# Shaping a minibinder against a CdiA tRNA nuclease

The target is a tRNA nuclease CdiA C-terminal domain-containing protein from Pseudomonadota.

Target sequence: MFNSGSDGAKGNVNVEPGATPDANEVRAGQGLANSGYDVSHQPTANSQGVPGVRTADLSINGVGQVDVYTPETTNPTAIARSIEKKFDPGNGVLVQANLSNSDMSSIAARTWGKTNGSNFNVLFFQDSSGTIYRFDRPVGGK

Starting binder sequence: MTYKEYKKEVLALIAAQDAERLLKLVKENSEYDTDEIIGSPDESISEVDGQRYRVLLVYEYDEDDNPDYDVVIGVIIQELPN

Every structure and binding effect described here is predicted by computation, not measured.

## The binder's strands

What happens when the binder takes K27→R, R54→P and I73→F? K27 has no lasting target contact, R54 hydrogen-bonds to target N101 and rests on F135, and I73 lies against target G113.

The variant is predicted to bind much more weakly, and the model cannot place it reliably. Proline is a plausible cause, since it removes arginine's hydrogen bond and fits poorly in a strand.

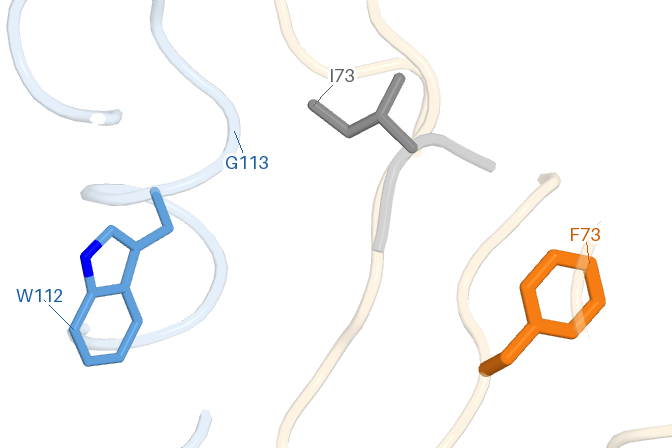
I73→F near target W112 and G113, overlaid on the earlier pose, with the old side chain gray, the new one orange and target residues blue. In every panel, a dashed line is a polar contact in that particular model; the text goes by what most predictions agree on, which may be fewer bonds.

How do D42→E, E43→D and Y59→D fare? Binder D42 grazes target S102, Y59 grazes target G113, and E43 has no regular partner.

The calculation strongly disfavors them and finds no dependable binding arrangement. Such faint contacts do not explain the loss, although aspartate generally suits strands poorly.

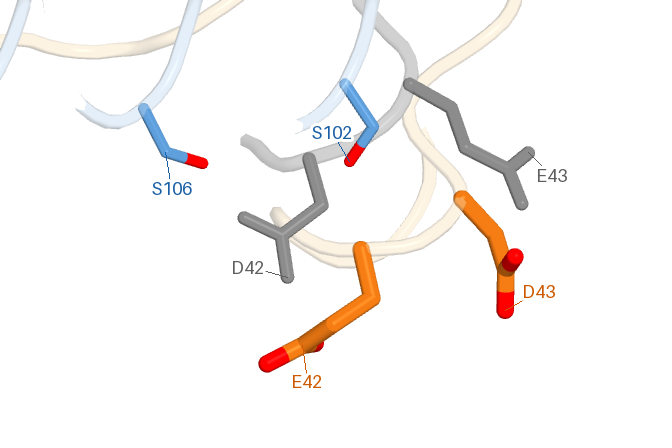
D42→E and E43→D beside target S102 and S106.

What about D42→P with Q78→R? D42 brushes target S102, while Q78, on strand 3, hydrogen-bonds to the backbone of target R134.

Predicted binding is about unchanged, so the starting design remains the parent sequence, on which the next round builds. R78 keeps the bond and adds contact with target F135, while P42 still brushes S102. The binder shifts, gaining contact with target A108 but losing packing at P138 and V139, and its D65 nears the like-charged target E84. These changes may cancel out.

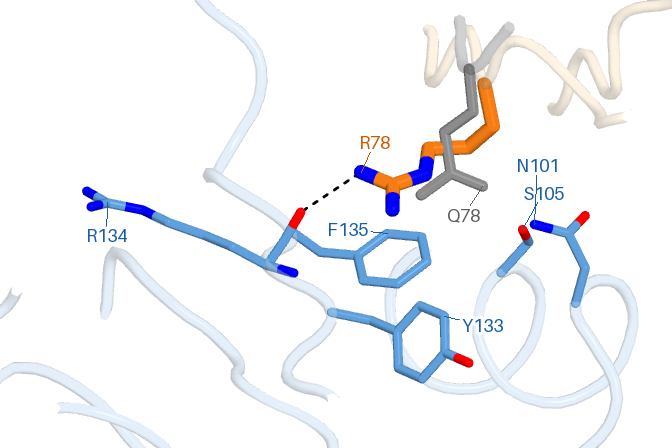
Q78→R among target N101, S105, Y133, R134 and F135, with the old binder overlaid on the new pose.

What follows from E43→V, L56→I and I73→V, one in each strand? E43 has no regular partner, L56 sits against target S105 and F135, and I73 meets target G113.

This variant is predicted to bind more tightly and becomes the parent sequence. V43 lightly touches target S105, I56 keeps leucine's partners, and V73 forms a backbone hydrogen bond with target G141. Binder P41 now meets target S106 and A109, binder L11 replaces A19 against target V139, and binder R54 leaves target F135. Valine and isoleucine branch near the backbone and may steady the strands, but no single substitution can take the credit.

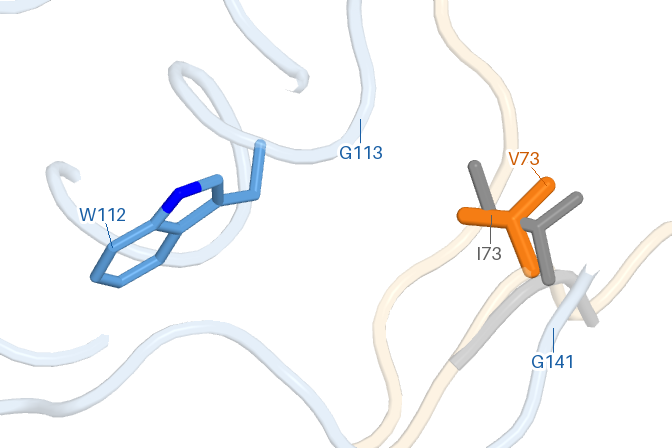
I73→V beside target W112, G113 and G141.

## Where loops and strands meet the target

What do E36→F, S40→V and Q78→T do? Of the loop residues, E36 has no lasting contact and S40 skims target S106 and R110. Q78 bonds to target R134 and now also rests on F135.

By the model, binding is far less likely, with no trustworthy placement. Threonine may be too short to reach the target backbone as glutamine does.

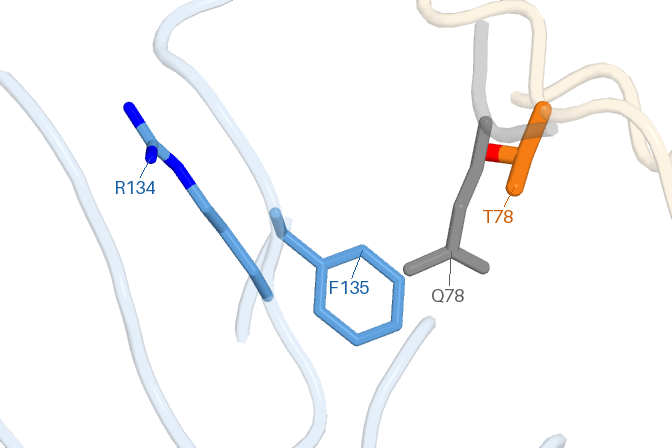
Q78→T next to target R134 and F135.

How does the binder respond to P41→I, Y59→N and Y61→E? P41 rests on target S106 and A109, and Y59 grazes target G113. Loop residue Y61 lies across target R110, G113 and K114, bonding backbone to backbone with G113.

Much weaker binding is predicted, and the complex is uncertain. Even near positive charges, glutamate may be a poor replacement for tyrosine's broad packing surface.

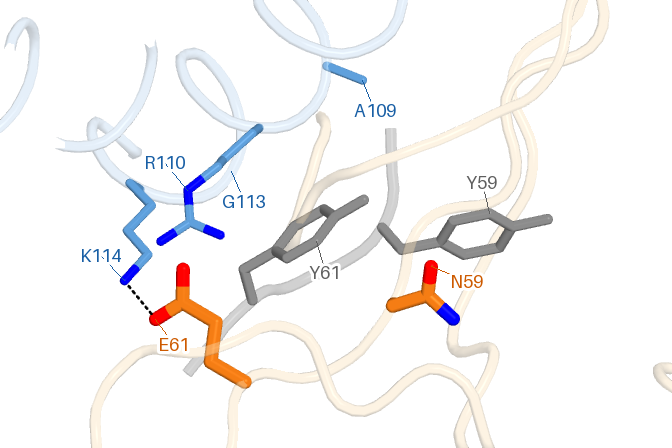
Y61→E and Y59→N with target A109, R110, G113 and K114.

What if the substitutions are L11→Y, S40→Q and I56→W? L11, on helix 1, touches target V139, S40 skims target S106 and R110, and I56 covers target S105 and F135.

This round is heavily disfavored by the calculation, which settles on no clear pose. All three side chains grow, so crowding is a reasonable guess.

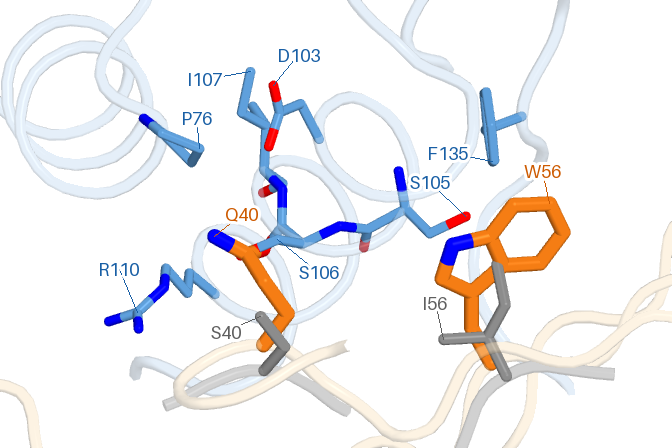
I56→W and S40→Q overlaid on the earlier pose, near target S105, S106, R110 and F135.

Where do V73→N and Q78→E lead? V73 pairs its backbone with target G141, and Q78 engages target R134 and F135.

The model rates the variant far less likely to bind and leaves its contacts unresolved. Glutamate has glutamine's reach, but its charged side chain cannot donate a hydrogen bond, which may matter here. Asparagine may also loosen strand 3.

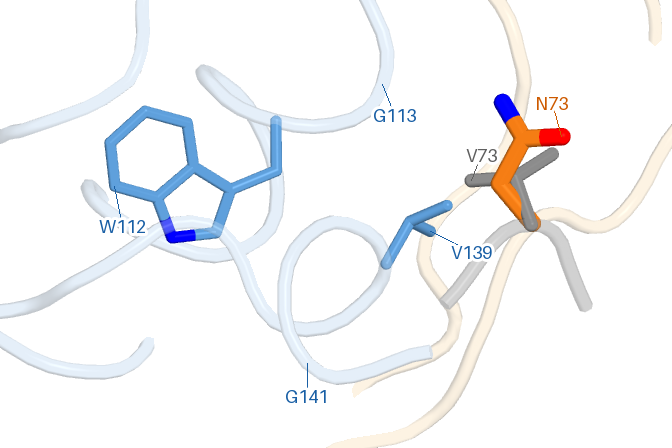
V73→N near target W112, G113, V139 and G141.

And I56→L together with Q78→I? Both old residues touch target F135, with I56 also against target S105 and Q78 bonded to target R134.

The pair is predicted to bind far more weakly, without a reliable pose. The starting design accommodates L56, so suspicion leans toward I78, whose side chain cannot hydrogen-bond.

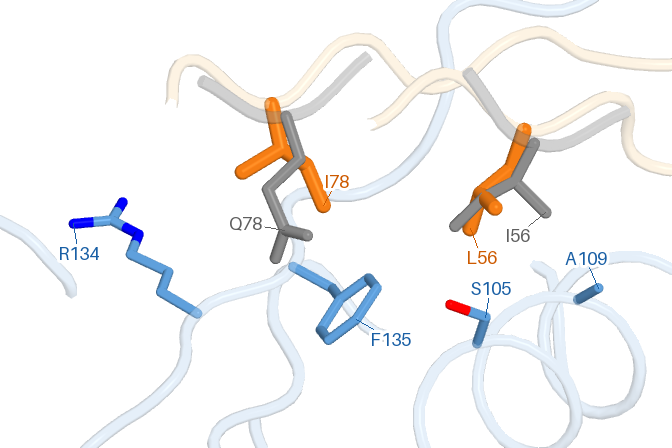
I56→L and Q78→I beside target S105, A109, R134 and F135.

## The acidic loop and its flanking strands

What comes of G39→Q and D65→Y? G39 just reaches target S106. D65, in the loop between strands 2 and 3, touches target T77 and forms salt bridges with target R81 and K114.

The calculation disfavors this variant by a wide margin and cannot position it with confidence. Tyrosine lacks the charge for those bridges, and replacing glycine may also strain the other loop.

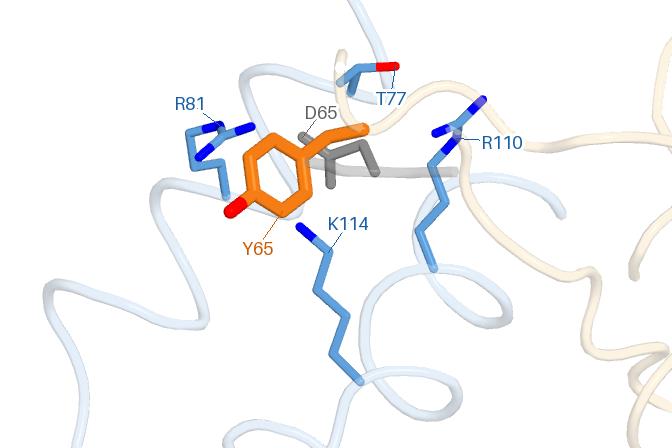
D65→Y overlaid on the earlier pose, with target T77, R81, R110 and K114.

How does D65→N do alongside I77→E? Binder D65 bridges target R81 and K114, while binder I77, on strand 3, brushes target V139.

Binding becomes much less likely by the model, and no clear complex emerges. Asparagine keeps aspartate's size without its charge, so the bridges may again be at issue, though a charge at binder position 77 could disturb the fold.

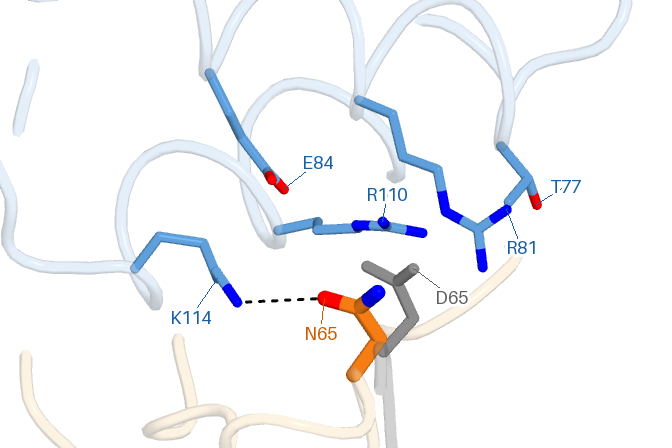
D65→N among target T77, R81, E84, R110 and K114.

What is the effect of Y59→G, D64→R and I77→V? The old residues make only glancing contact, with target G113, R81 and V139 respectively.

The prediction is for far weaker binding, with the placement in doubt. Lost contacts explain little, but glycine could destabilize strand 2 and arginine could repel target R81.

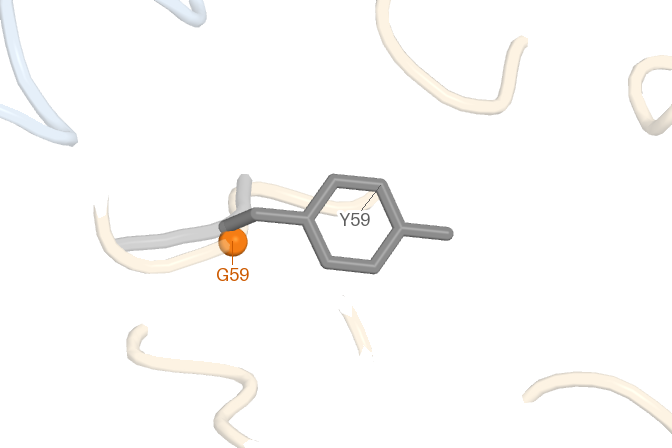
Y59→G, with no target residue close enough to be drawn.

What do I56→L, V58→I and V73→I bring? I56 meets target S105 and F135, V58 nestles against target A109, W112 and P138, and V73 bonds to target G141.

These conservative changes are strongly disfavored by the calculation, leaving no credible pose. Two restore starting residues, so the extra bulk of I58 is a suspect, although the reversals may contribute.

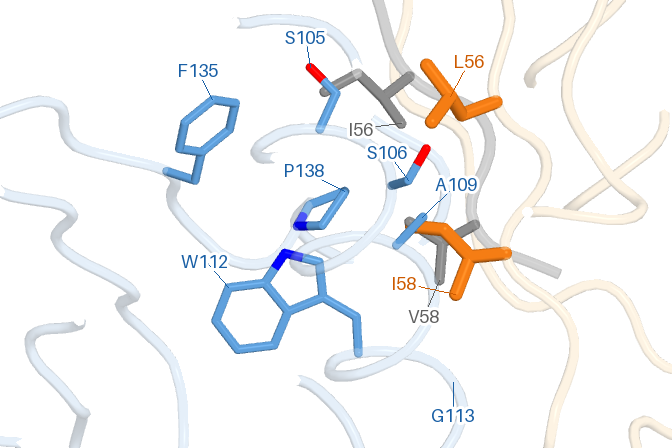
V58→I and I56→L facing target S105, A109, W112, F135 and P138.

How do E60→H, E63→H and G74→R turn out? E60 grazes target G113, E63 has no regular partner, and G74 skims target P138, V139 and G141.

The variant is far less likely to bind, according to the model, and its position is unresolved. G74 lies between binder V73 and V75, which both bond to the target backbone, so a long arginine might push the chains apart.

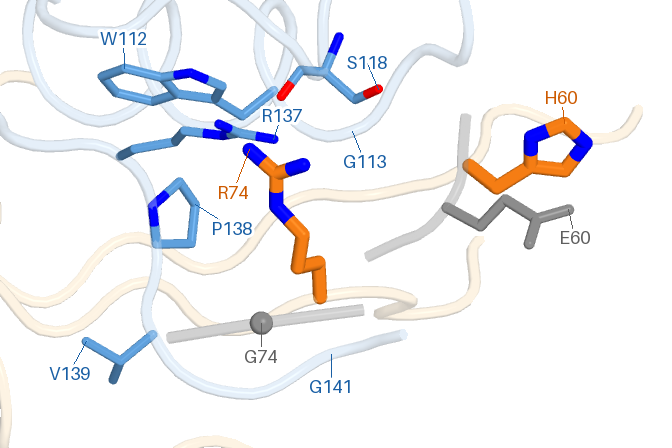
G74→R and E60→H overlaid on the earlier pose, near target W112, G113, P138, V139 and G141.

## Along the target helix from N101 to K114

What happens with D42→N and Y61→M? D42 has no lasting contact in the parent sequence. Y61 lies over target R110, G113 and K114, with a backbone bond to G113.

The variant is predicted to bind much more tightly and becomes the parent sequence. M61 keeps all of tyrosine's partners and the backbone bond, N42 still has no regular partner, and binder V43 settles more closely against target S105. Flexible methionine may fit better along the nonpolar stems of the target's arginine and lysine. However, the contacts change too little to explain so large a gain, and N42 may share the credit.

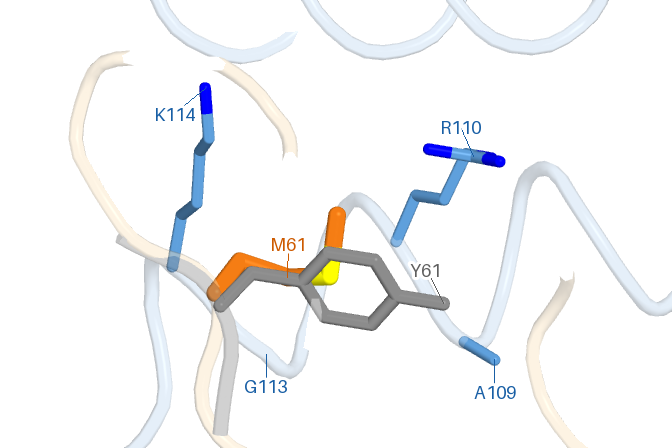
Y61→M against target A109, R110, G113 and K114.

What of L11→Q, L57→F and M61→Q? L11 rests on target V139, L57 brushes target A109, and M61 spans target R110, G113 and K114.

The calculation sharply disfavors the set and offers no dependable structure for the complex. Glutamine resembles methionine in length but is polar, so lost nonpolar packing at 61, and likewise at 11, is a possible cause.

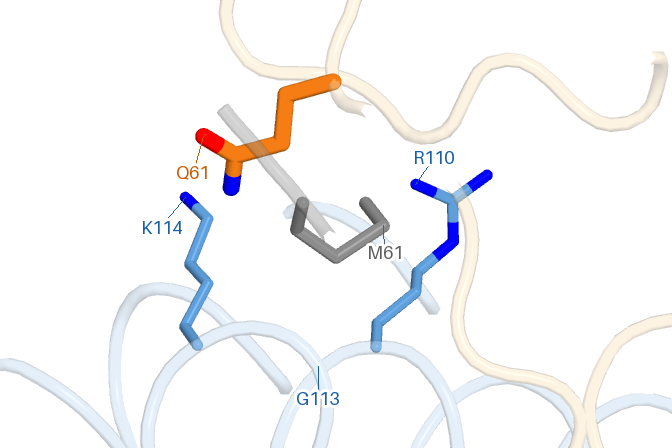
M61→Q overlaid on the earlier pose, beside target R110, G113 and K114.

How does a round of P41→A, R54→P and Q78→F go? P41 touches target A109, R54 bonds to target N101, and Q78 engages target R134 and F135.

It is predicted to bind far more weakly, and its contacts cannot be trusted. Removing both hydrogen-bonding side chains while putting proline into strand 2 probably undermines this end of the interface.

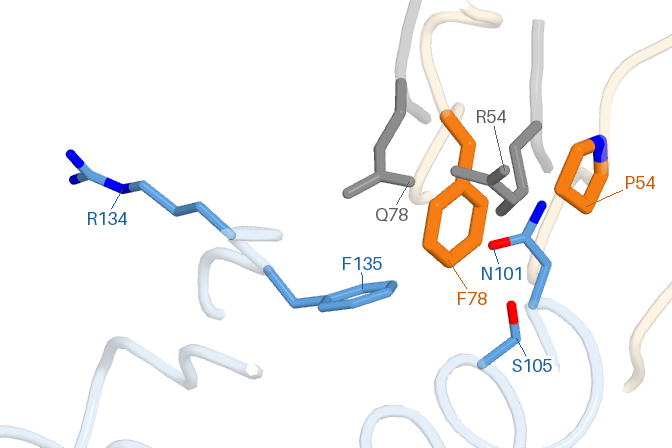
Q78→F and R54→P near target N101, S105, R134 and F135.

What results from V58→K, M61→D and D65→E? V58 sits against target A109, W112 and P138, and M61 covers target R110, G113 and K114. D65 touches target T77, bridges to R81 and K114, and has a backbone hydrogen bond with R110.

The model finds binding much less likely and yields no firm pose. E65 keeps its charge, so the new charges at two nonpolar contacts seem the likelier cause.

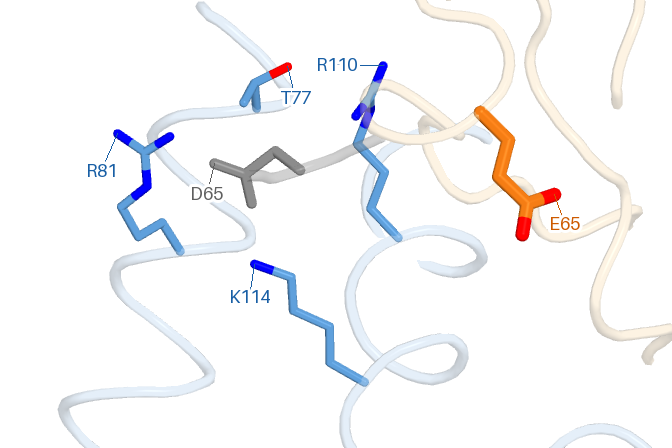
D65→E overlaid on the earlier pose, among target T77, R81, R110 and K114.

What if strand 2 takes L57→Q, V58→K and Y59→R? V58 presses on target A109, W112 and P138, while L57 and Y59 graze target A109 and G113 respectively.

Far weaker binding is predicted, with no convincing placement, and the parent sequence stands. Lysine probably suits this nonpolar patch poorly, and the polar run may also unsettle the binder's fold.

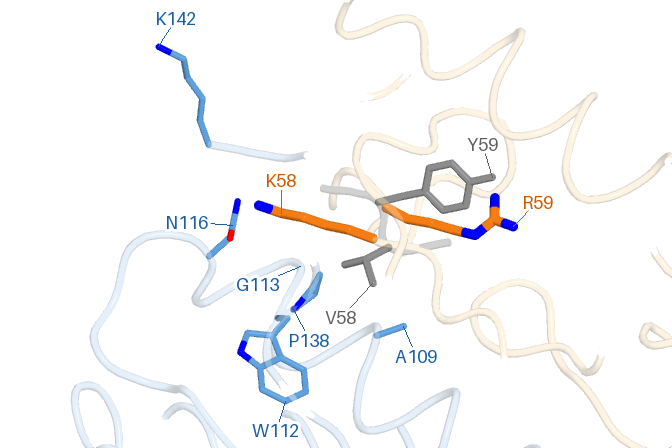
V58→K and Y59→R overlaid on the earlier pose, near target A109, W112, G113 and P138.

## The whole interface

The best design carries E43→V, L56→I, I73→V, D42→N and Y61→M, and is predicted to bind far more tightly than the start, with a confidently modelled interface.

Final binder sequence: MTYKEYKKEVLALIAAQDAERLLKLVKENSEYDTDEIIGSPNVSISEVDGQRYRVILVYEMDEDDNPDYDVVVGVIIQELPN

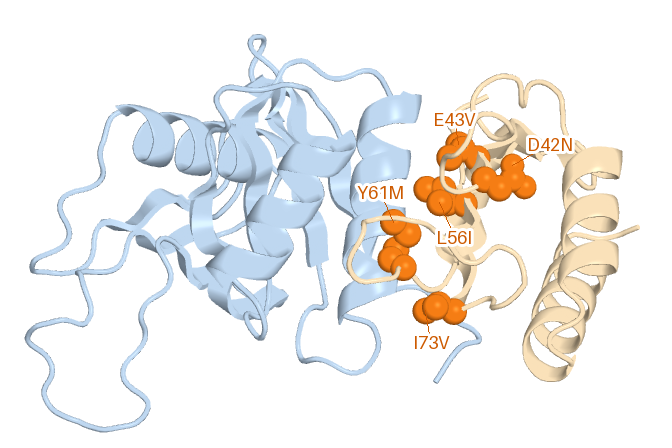
The final complex, with the target pale blue, the binder pale orange and side chains that differ from the start as orange spheres.

The predictions favor compact, branched nonpolar side chains on the binder's strands: V43 at target S105, I56 at S105 and F135, V58 at A109, W112 and P138, and I76 at W112 and P138. Binder V73 and V75 pair their backbones with target G141 and V139, while binder L11, I14 and P41 add packing at target V139, G140 and A109.

Around this core, they favor a flexible nonpolar methionine at binder position 61, accompanied by N42, and an aspartate at 65 facing target R81 and K114. Long hydrogen-bond donors appear to suit binder positions 54 and 78, which reach target N101 and the R134 backbone.

They disfavor variants that put proline at 54, add bulk at 56, 58 or 74, place a charge at 58, bring glutamine or an acid to 61, remove the charge at 65, or lose the long donor at 78. Because every round combines substitutions, each of these preferences is an inference.